User: The target is a CsgH-like domain-containing protein from Devosiaceae: MNCDIVKVETPSSIELVGKVSSSEPAEGSYHFVIEKQGPSGRSDITQSGDFLIGAGDGEEEVGRVTLDMDPSAFYVAHLVIEWNGGEIDCRYDSRN

The starting binder is a nanobody: EVQLVESGGGLVQAGGSLRLSCVASGIIDDDTRLAWYRQPPGNERDWVATIVFGLTLYADSVKGRFTVSRDNAKNTLYLQMNSLEPEDTATYYCWDRTRKIWGQGTLVTVSS

Structure prediction before any mutation:
């Protein structure tokens, strides 16, 4: 079980996209937590759900969050994946 | 170099409660990816609970009975364990996934 967070830019938006992959069929839950930090304080965005990876499916999208384009702020995100065999997470930092 | 030290384990009767602590020698903040794991006698380490930002997650076997929390001012991660069962007997470890370090563990024994 592996996860990743990918930034997707368009002319009008920035999105963070969660990905989960497994070499074997798997099911579980995802939890996407994004914290915006800026001069006016912090705010959180959360998105959760279930996922299912079938045999040979490879990588699945498990969440998609649109970020506002605020040059005075930065974002840190965690994608947490849980299943009956364990828990993993991956991190995104907009300053990197 | 950051180290993690668990404490609060011991012997307790079924139905009882314990609170575990994990003190870090370095700074932890809301972004620090912290978890509790446990290793029952003769078994592998199993995930128990995770905390990052405002998110808390629990293994199905402990949902509703265990609560993970932290006090960043004290660099401490907590696990409140209620309604303990003999199946909860294990060595409990804290895990800092950000730094990839384990604590040394604290033994919890639940007697019937």
């Amino acid at each position: 079980m592996n996860c990743d967070i990918v930034k997707v830019e368009t002319p009008s938006s920035i999105e963070l996209v969660g990905k989960v992959s497994s070499s074997e069929p798997a099911e579980g839950s995802y939890h996407f937590v994004i914290e915006k930090q800026g001069p006016s304080g912090r705010s959180d965005i959360t998105q959760s759900g279930d996922f299912l990876i079938g045999a040979g499916d490879g990588e699945e999208e498990v969440g998609r969050v649109t970020l506002d384009m605020d040059p005075s702020a930065f974002y840190v995100a965690h994608l947490v994946i849980e299943w009956n065999g364990g828990e993993i997470d991956c991190r995104y930092d907009s300053r990197n | 170099e950051v180290q993690l030290v668990e404490s609060g384990g011991g012997l307790v009767q079924a139905g009882g409660s314990l609170r575990l602590s994990c003190v870090a020698s370095g700074i932890i903040d809301d972004d620090t990816r912290l978890a509790w794991y446990r290793q029952p006698p003769g078994n592998e380490r199993d995930w128990v609970a995770t905390i990052v930002f405002g998110l808390t997650l629990y293994a199905d076997s402990v949902k509703g009975r265990f609560t993970v929390s932290r006090d960043n001012a004290k660099n401490t991660l907590y696990l409140q364990m209620n309604s303990l069962e003999p199946e909860d007997t294990a060595t409990y470890y804290c895990w800092d996934r950000t730094r990839k370090i384990w604590g040394q563990g604290t033994l919890v024994t639940v007697s019937s």

Where does it sit?

Model: It lies across target strands running through His31, Arg42, His78 and Asp89, beside a loop at Gly85. Everything said about binding is inferred from predicted structures, with nothing measured. Numbering is sequential along each chain, not an antibody scheme. Mutations are always in the binder, and the residues they touch are the target's.

User: Take tryptophan in place of Asp30 and lysine in place of Leu55. In CDR1, Asp30 pairs with Arg42 near Glu35. In CDR2, Leu55 rests on the target's His31, Val33 and Val80.

Model: Predicted binding is much weaker, with no reliable pose. Losing a salt bridge or putting charge on a hydrophobic patch could each explain it.

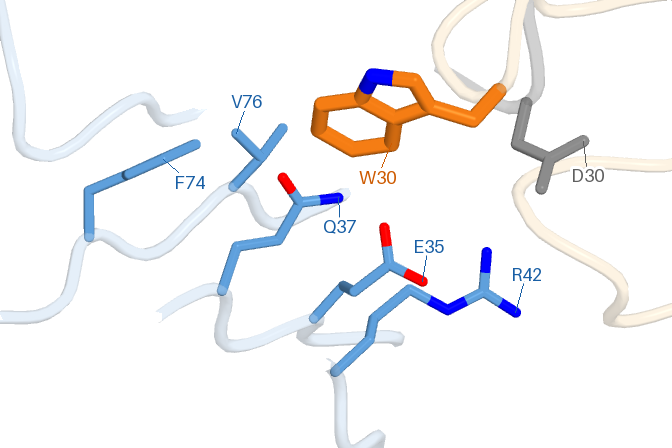
Tryptophan in place of Asp30 near Glu35 and Arg42, with old side chains gray, new ones orange and target residues blue. Each close-up shows one of several predicted models, with close polar atoms joined by dashes; the text goes by what most predictions agree on, which may be fewer bonds.

User: What about lysine in place of Leu57, which touches the target's His31 and Val80?

Model: The predicted effect is strongly negative, and the binder finds no settled position. This patch probably needs a nonpolar partner.

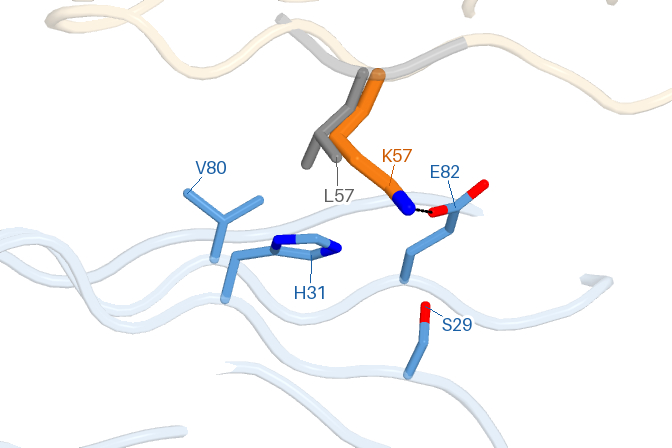
Lysine in place of Leu57, near the target's His31, Val80 and Glu82.

User: And serine in place of both Thr32 and Gly54? Neither has a steady target contact.

Model: Predicted binding is stronger, so this variant becomes the incumbent, the design to beat. Ser54 hydrogen-bonds to Asp44, and the binder's Tyr37 to Glu87, while Ser32 stays unengaged. The new bonds may help, though neither mutation is isolated.

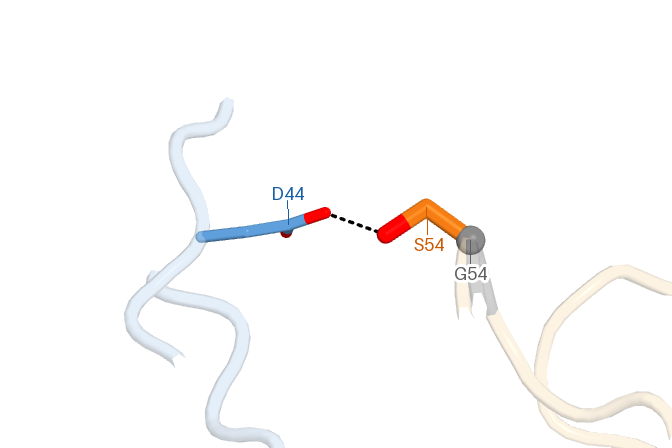
Serine in place of Gly54, beside the target's Asp44.

User: How about threonine in place of Asp31, which hydrogen-bonds to His78 and forms a salt bridge with Arg91?

Model: This gives much weaker predicted binding and no dependable pose. Neutral threonine cannot keep the salt bridge, which may be part of the cost.

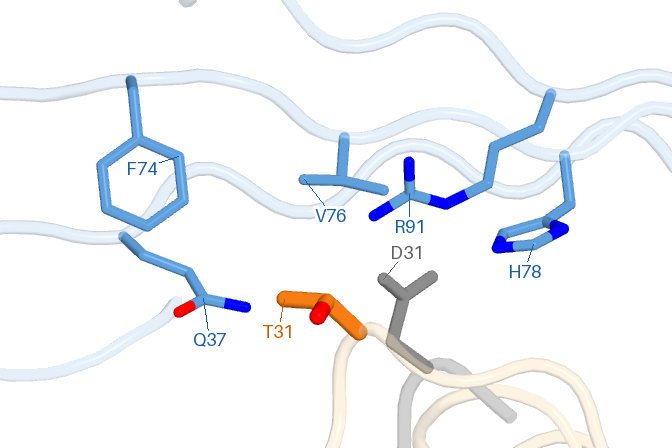
Threonine in place of Asp31, near the target's His78 and Arg91.

User: Consider serine in place of Arg33 and isoleucine in place of Leu57. Arg33 lies against His78 and pairs with Asp89; Leu57 covers the target's His31 and Val80.

Model: The predicted effect is positive, and both mutations enter the incumbent. Ser33 hydrogen-bonds to Asp89, and Ile57 keeps leucine's contacts. A small polar group may fit better than arginine, but the credit cannot be divided.

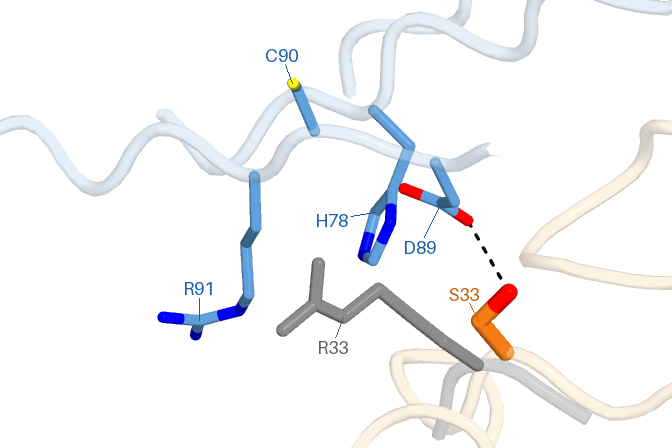
Serine in place of Arg33, near the target's His78 and Asp89.

User: What of glycine in place of Asp31, the partner of His78 and Arg91, with leucine in place of Val52, which also touches His78?

Model: Binding is predicted to be much weaker. Gly31 only grazes His78 and loses Arg91. Leu52 still meets His78, but the binder's Phe53 leaves it, suggesting a disturbed fit.

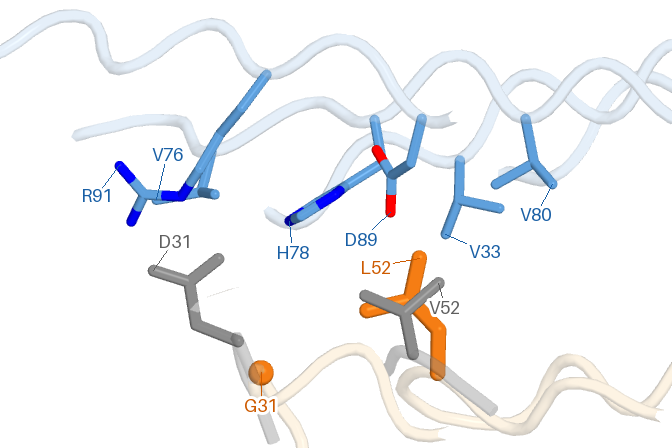
Glycine in place of Asp31 and leucine in place of Val52, around the target's His78 and Arg91.

User: Suppose tyrosine goes in place of both Asp31 and Arg97. Asp31 holds His78 and Arg91, while Arg97, in CDR3, pairs with Glu87 and lies along Ile88 and Asp89.

Model: The predicted effect is heavily negative, and no trustworthy pose emerges. Two salt bridges give way to bulky rings, and either change could be responsible.

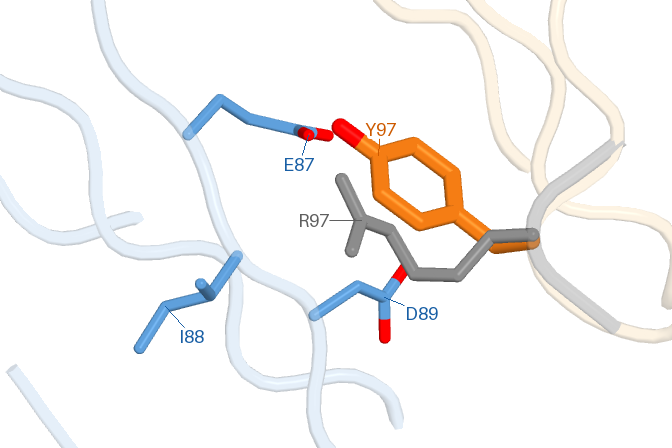
Tyrosine in place of Arg97, laid onto the incumbent's pose by the target's Glu87, Ile88 and Asp89.

User: And glutamine in place of Asp31, next to His78 and Arg91?

Model: Much weaker binding is predicted. Gln31 reaches the target's Gln37 and Val76 and keeps a backbone bond to His78. That apparently cannot offset losing Arg91 and the side-chain bond to His78.

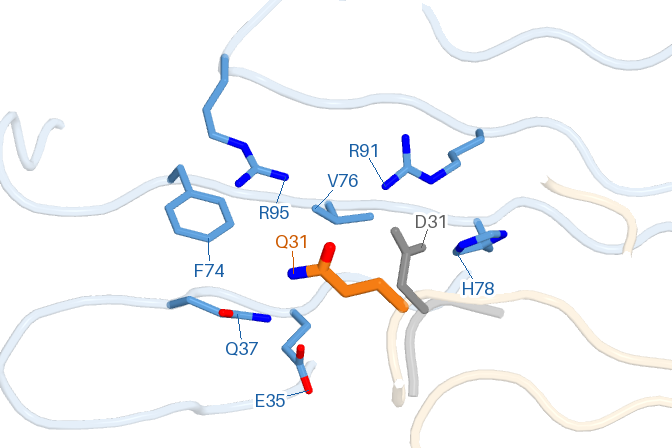
Glutamine in place of Asp31, among the target's Gln37, Val76, His78 and Arg91.

User: What does isoleucine in place of Asp31 do to those same contacts?

Model: Predicted binding is weaker, though less drastically. Of those contacts, only the backbone bond to His78 survives. Ile31 leans on Val76, and that nonpolar packing may partly compensate.

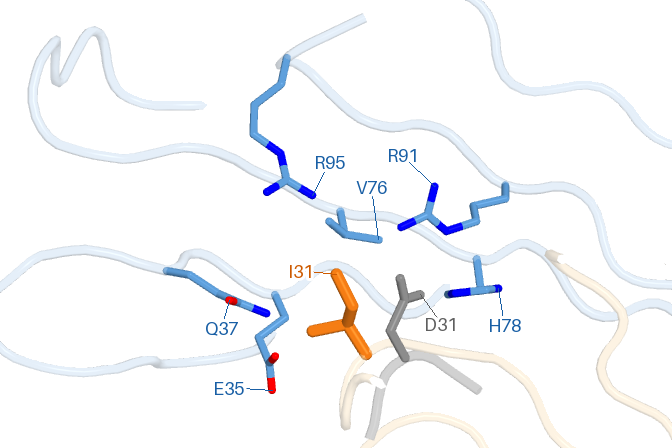
Isoleucine in place of Asp31, near the target's Val76, His78 and Arg91.

User: Take glutamate in place of Asp31 and isoleucine in place of Val52. Both originals touch His78, and Asp31 also meets Arg91.

Model: The predicted effect is sharply negative. Glu31 pairs with Arg91 and Arg95, but approaches the like-charged Asp93 and loses the side-chain bond to His78. Ile52 stays on His78. Keeping the charge does not save this pair, perhaps because both side chains are larger.

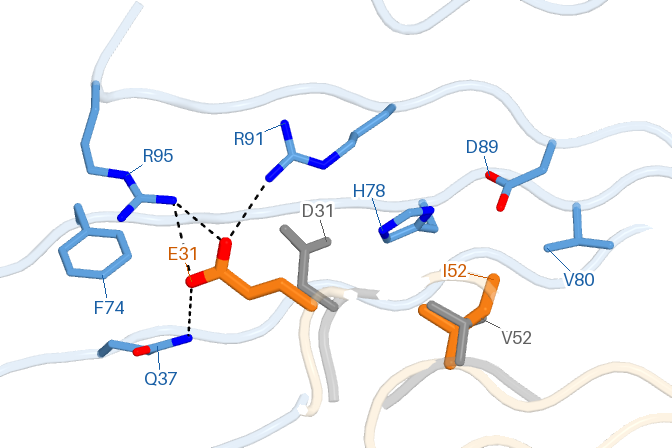
Glutamate in place of Asp31 and isoleucine in place of Val52, near the target's His78, Arg91 and Arg95.

User: How about leucine in place of Phe53 and lysine in place of Ile57? Phe53 spans the target's Val33, Glu35, Val76 and His78; Ile57 covers its His31 and Val80.

Model: Predicted binding comes out far weaker. Leu53 misses Val76. Lys57 bonds to the target's His31 and pairs with Glu82, but leaves Val80. The new polar contacts seem a poor exchange for hydrophobic packing.

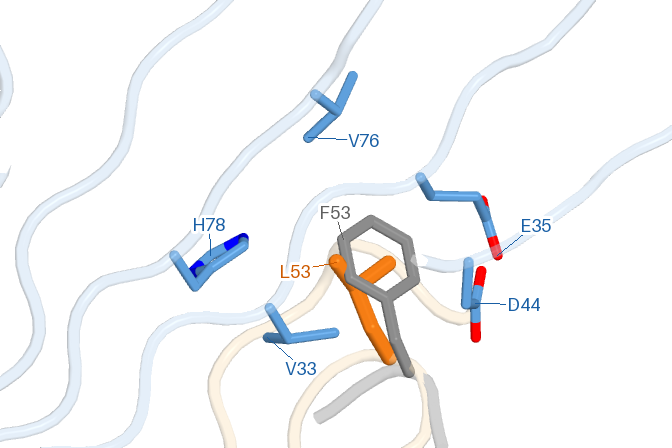
Leucine in place of Phe53, near the target's Val33, Val76 and His78.

User: What about tyrosine in place of Asp31, beside His78 and Arg91, with asparagine in place of Arg97, which runs from Glu87 to Asp89?

Model: The predicted effect is about neutral, and the incumbent stays. Tyr31 settles against the target's Glu35, Gln37, Phe74 and Val76, while Asn97 touches only Asp89. The earlier double-tyrosine variant differs only at 97, so asparagine suits that spot better here, perhaps through its size.

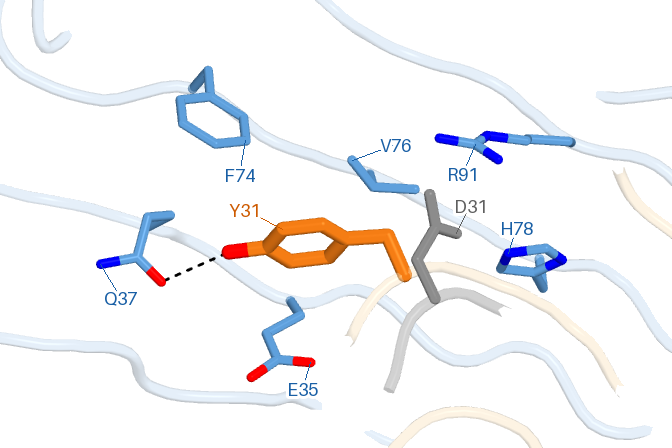
Tyrosine in place of Asp31, among the target's Glu35, Gln37, Phe74 and Val76.

User: And isoleucine in place of Asp29, which has no steady contact, with leucine in place of Phe53, whose ring reaches Val76 and His78?

Model: Predicted binding is weaker. Ile29 stays unengaged, Leu53 again misses Val76, and the binder's Asp31 loses its bonds to His78. The missing ring is a plausible cause, though unproven.

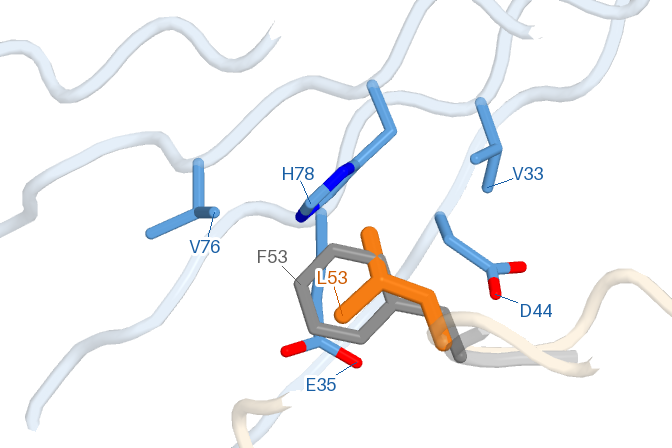
Leucine in place of Phe53, with the target's Glu35, Val76 and His78.

User: Consider phenylalanine in place of Ser33, which bonds to Asp89, and asparagine in place of Phe53, which covers the target's Val33 and Val76.

Model: The predicted effect is very negative, leaving no credible pose. Both look like mismatches: a ring facing a carboxylate, and an amide facing valines.

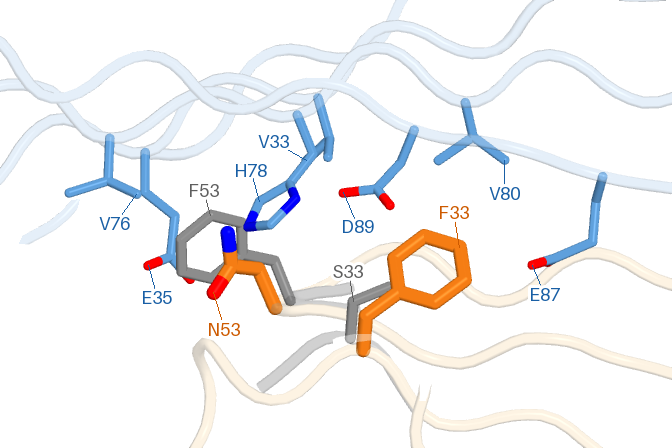
Phenylalanine in place of Ser33 and asparagine in place of Phe53, near the target's Val33, Val76 and Asp89.

User: What of glutamate in place of Asp30, the partner of Arg42, and leucine in place of Arg97, the partner of Glu87?

Model: The pair makes predicted binding weaker. Glu30 keeps Arg42, Leu97 touches only Asp89, and the binder's Asp31 loses its side-chain bond to His78. Leucine may suit these acidic surroundings poorly, but either mutation could be responsible.

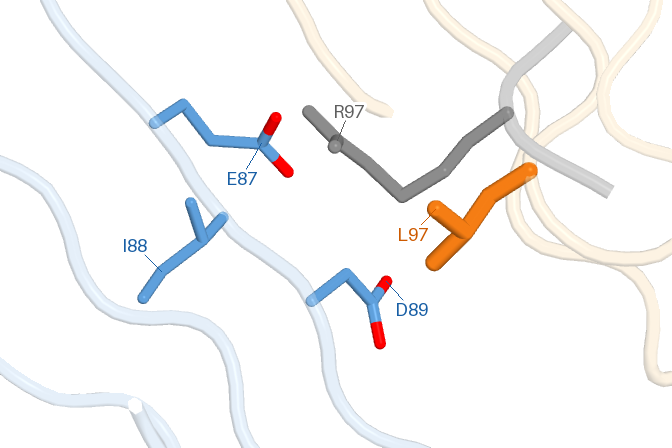
Leucine in place of Arg97, by the target's Glu87, Ile88 and Asp89.

User: And leucine in place of Val52, against His78, on its own?

Model: Even alone, its predicted effect is strongly negative. Leu52 keeps His78, but the binder's Leu55 comes off Val80. The larger side chain probably nudges CDR2 out of position.

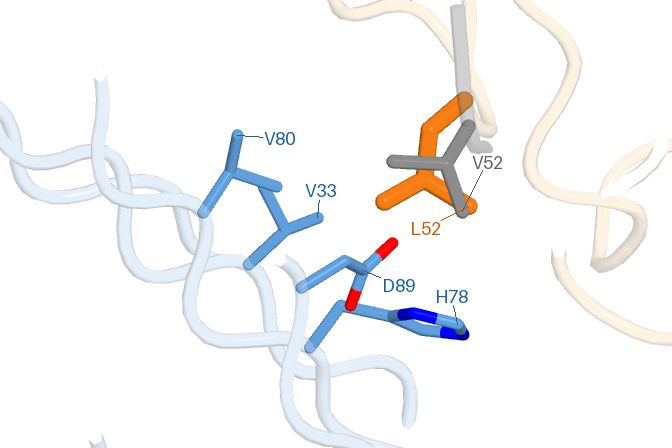
Leucine in place of Val52, near the target's His78 and Val80.

User: How about serine in place of Arg97, which pairs with Glu87 and lies along Ile88 and Asp89?

Model: Predicted binding is stronger, making this the new incumbent. Ser97 just brushes Asp89, and the binder's Tyr37 gains a hydrogen bond to the backbone of Glu87. Removing the long arginine may let the framework settle better.

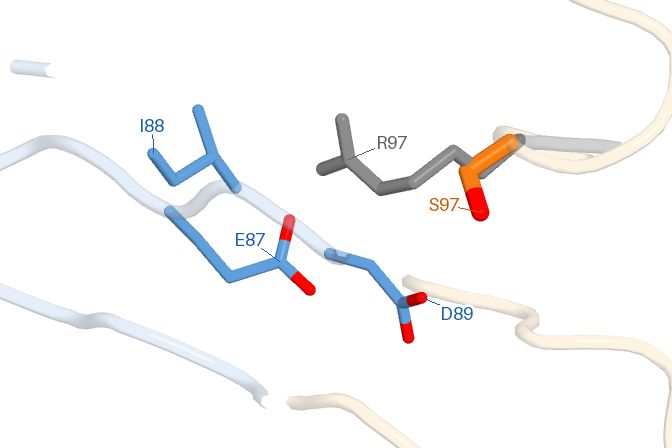
Serine in place of Arg97, by the target's Glu87 and Asp89.

User: Take proline in place of Asp31, which holds His78 and Arg91, and phenylalanine in place of Ile57, on the target's His31 and Val80.

Model: The variant's predicted binding is far weaker. Pro31 makes no steady contact, and Phe57 loses Val80. The binder's Asp30 also parts from Arg42, so the disruption seems to spread.

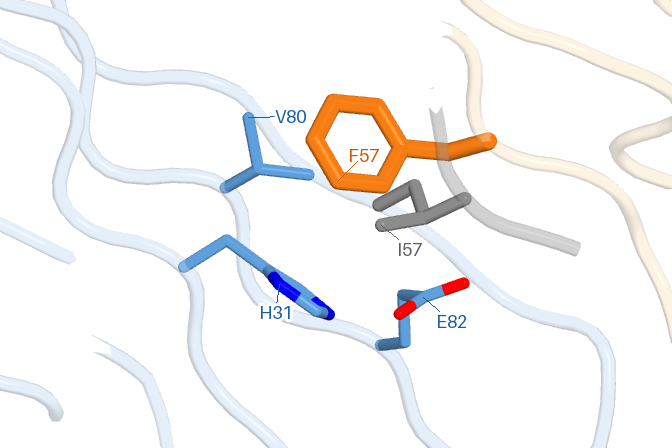
Phenylalanine in place of Ile57, near the target's His31 and Val80.

User: And proline in place of Ser97, which only skims Asp89?

Model: Predicted binding is essentially unchanged, so serine stays. Pro97 rests against Asp89. The binder's Asp30 switches from Arg42 to Arg91, and its Ser32 takes over from Asp31 in bonding to His78, so gains and losses may cancel.

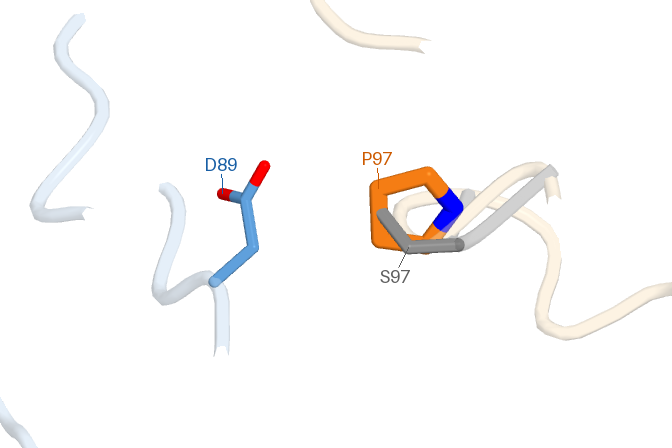
Proline in place of Ser97, beside the target's Asp89.

User: Which design is best overall?

Model: The incumbent with Ser32, Ser33, Ser54, Ile57 and Ser97 has a confidently modelled interface and much stronger predicted binding than the start. Its sequence is: EVQLVESGGGLVQAGGSLRLSCVASGIIDDDSSLAWYRQPPGNERDWVATIVFSLTIYADSVKGRFTVSRDNAKNTLYLQMNSLEPEDTATYYCWDSTRKIWGQGTLVTVSS

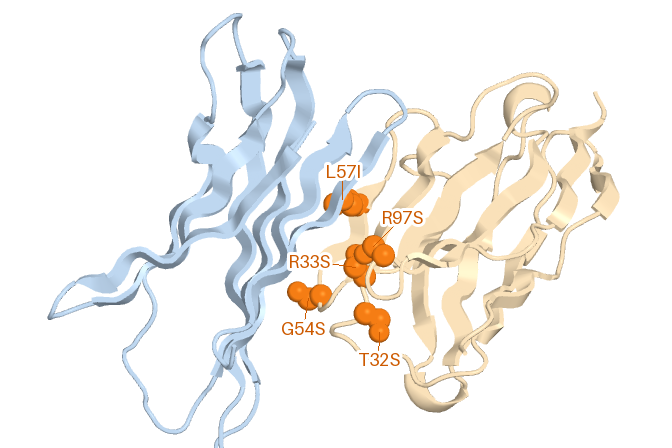
The whole final complex, with the target pale blue, the binder pale orange and side chains that differ from the start as orange spheres.

User: So what does this target want from a binder?

Model: The predictions favor a closely fitted hydrophobic CDR2 over the target's His31, Val33, Val76, His78 and Val80, with valine at binder position 52, phenylalanine at 53, and aliphatic residues at 55 and 57.

Around that core, they favor the binder's Asp31 facing His78 and Arg91; only tyrosine there, accompanied by Asn97, holds level. Asp30 meets Arg42, and small polar residues at 33 and 54 meet Asp89 and Asp44, though the evidence for these comes from paired mutations. The binder's Tyr37, Trp47 and Thr50, never varied, hold the region around Glu87, and position 97 does best with something compact.

They disfavor leucine at 52, lysine at 57 and most replacements at 31, and less certainly, losing the ring at 53. A salt bridge is no guarantee: serine at 97 is predicted to outperform an arginine that makes one.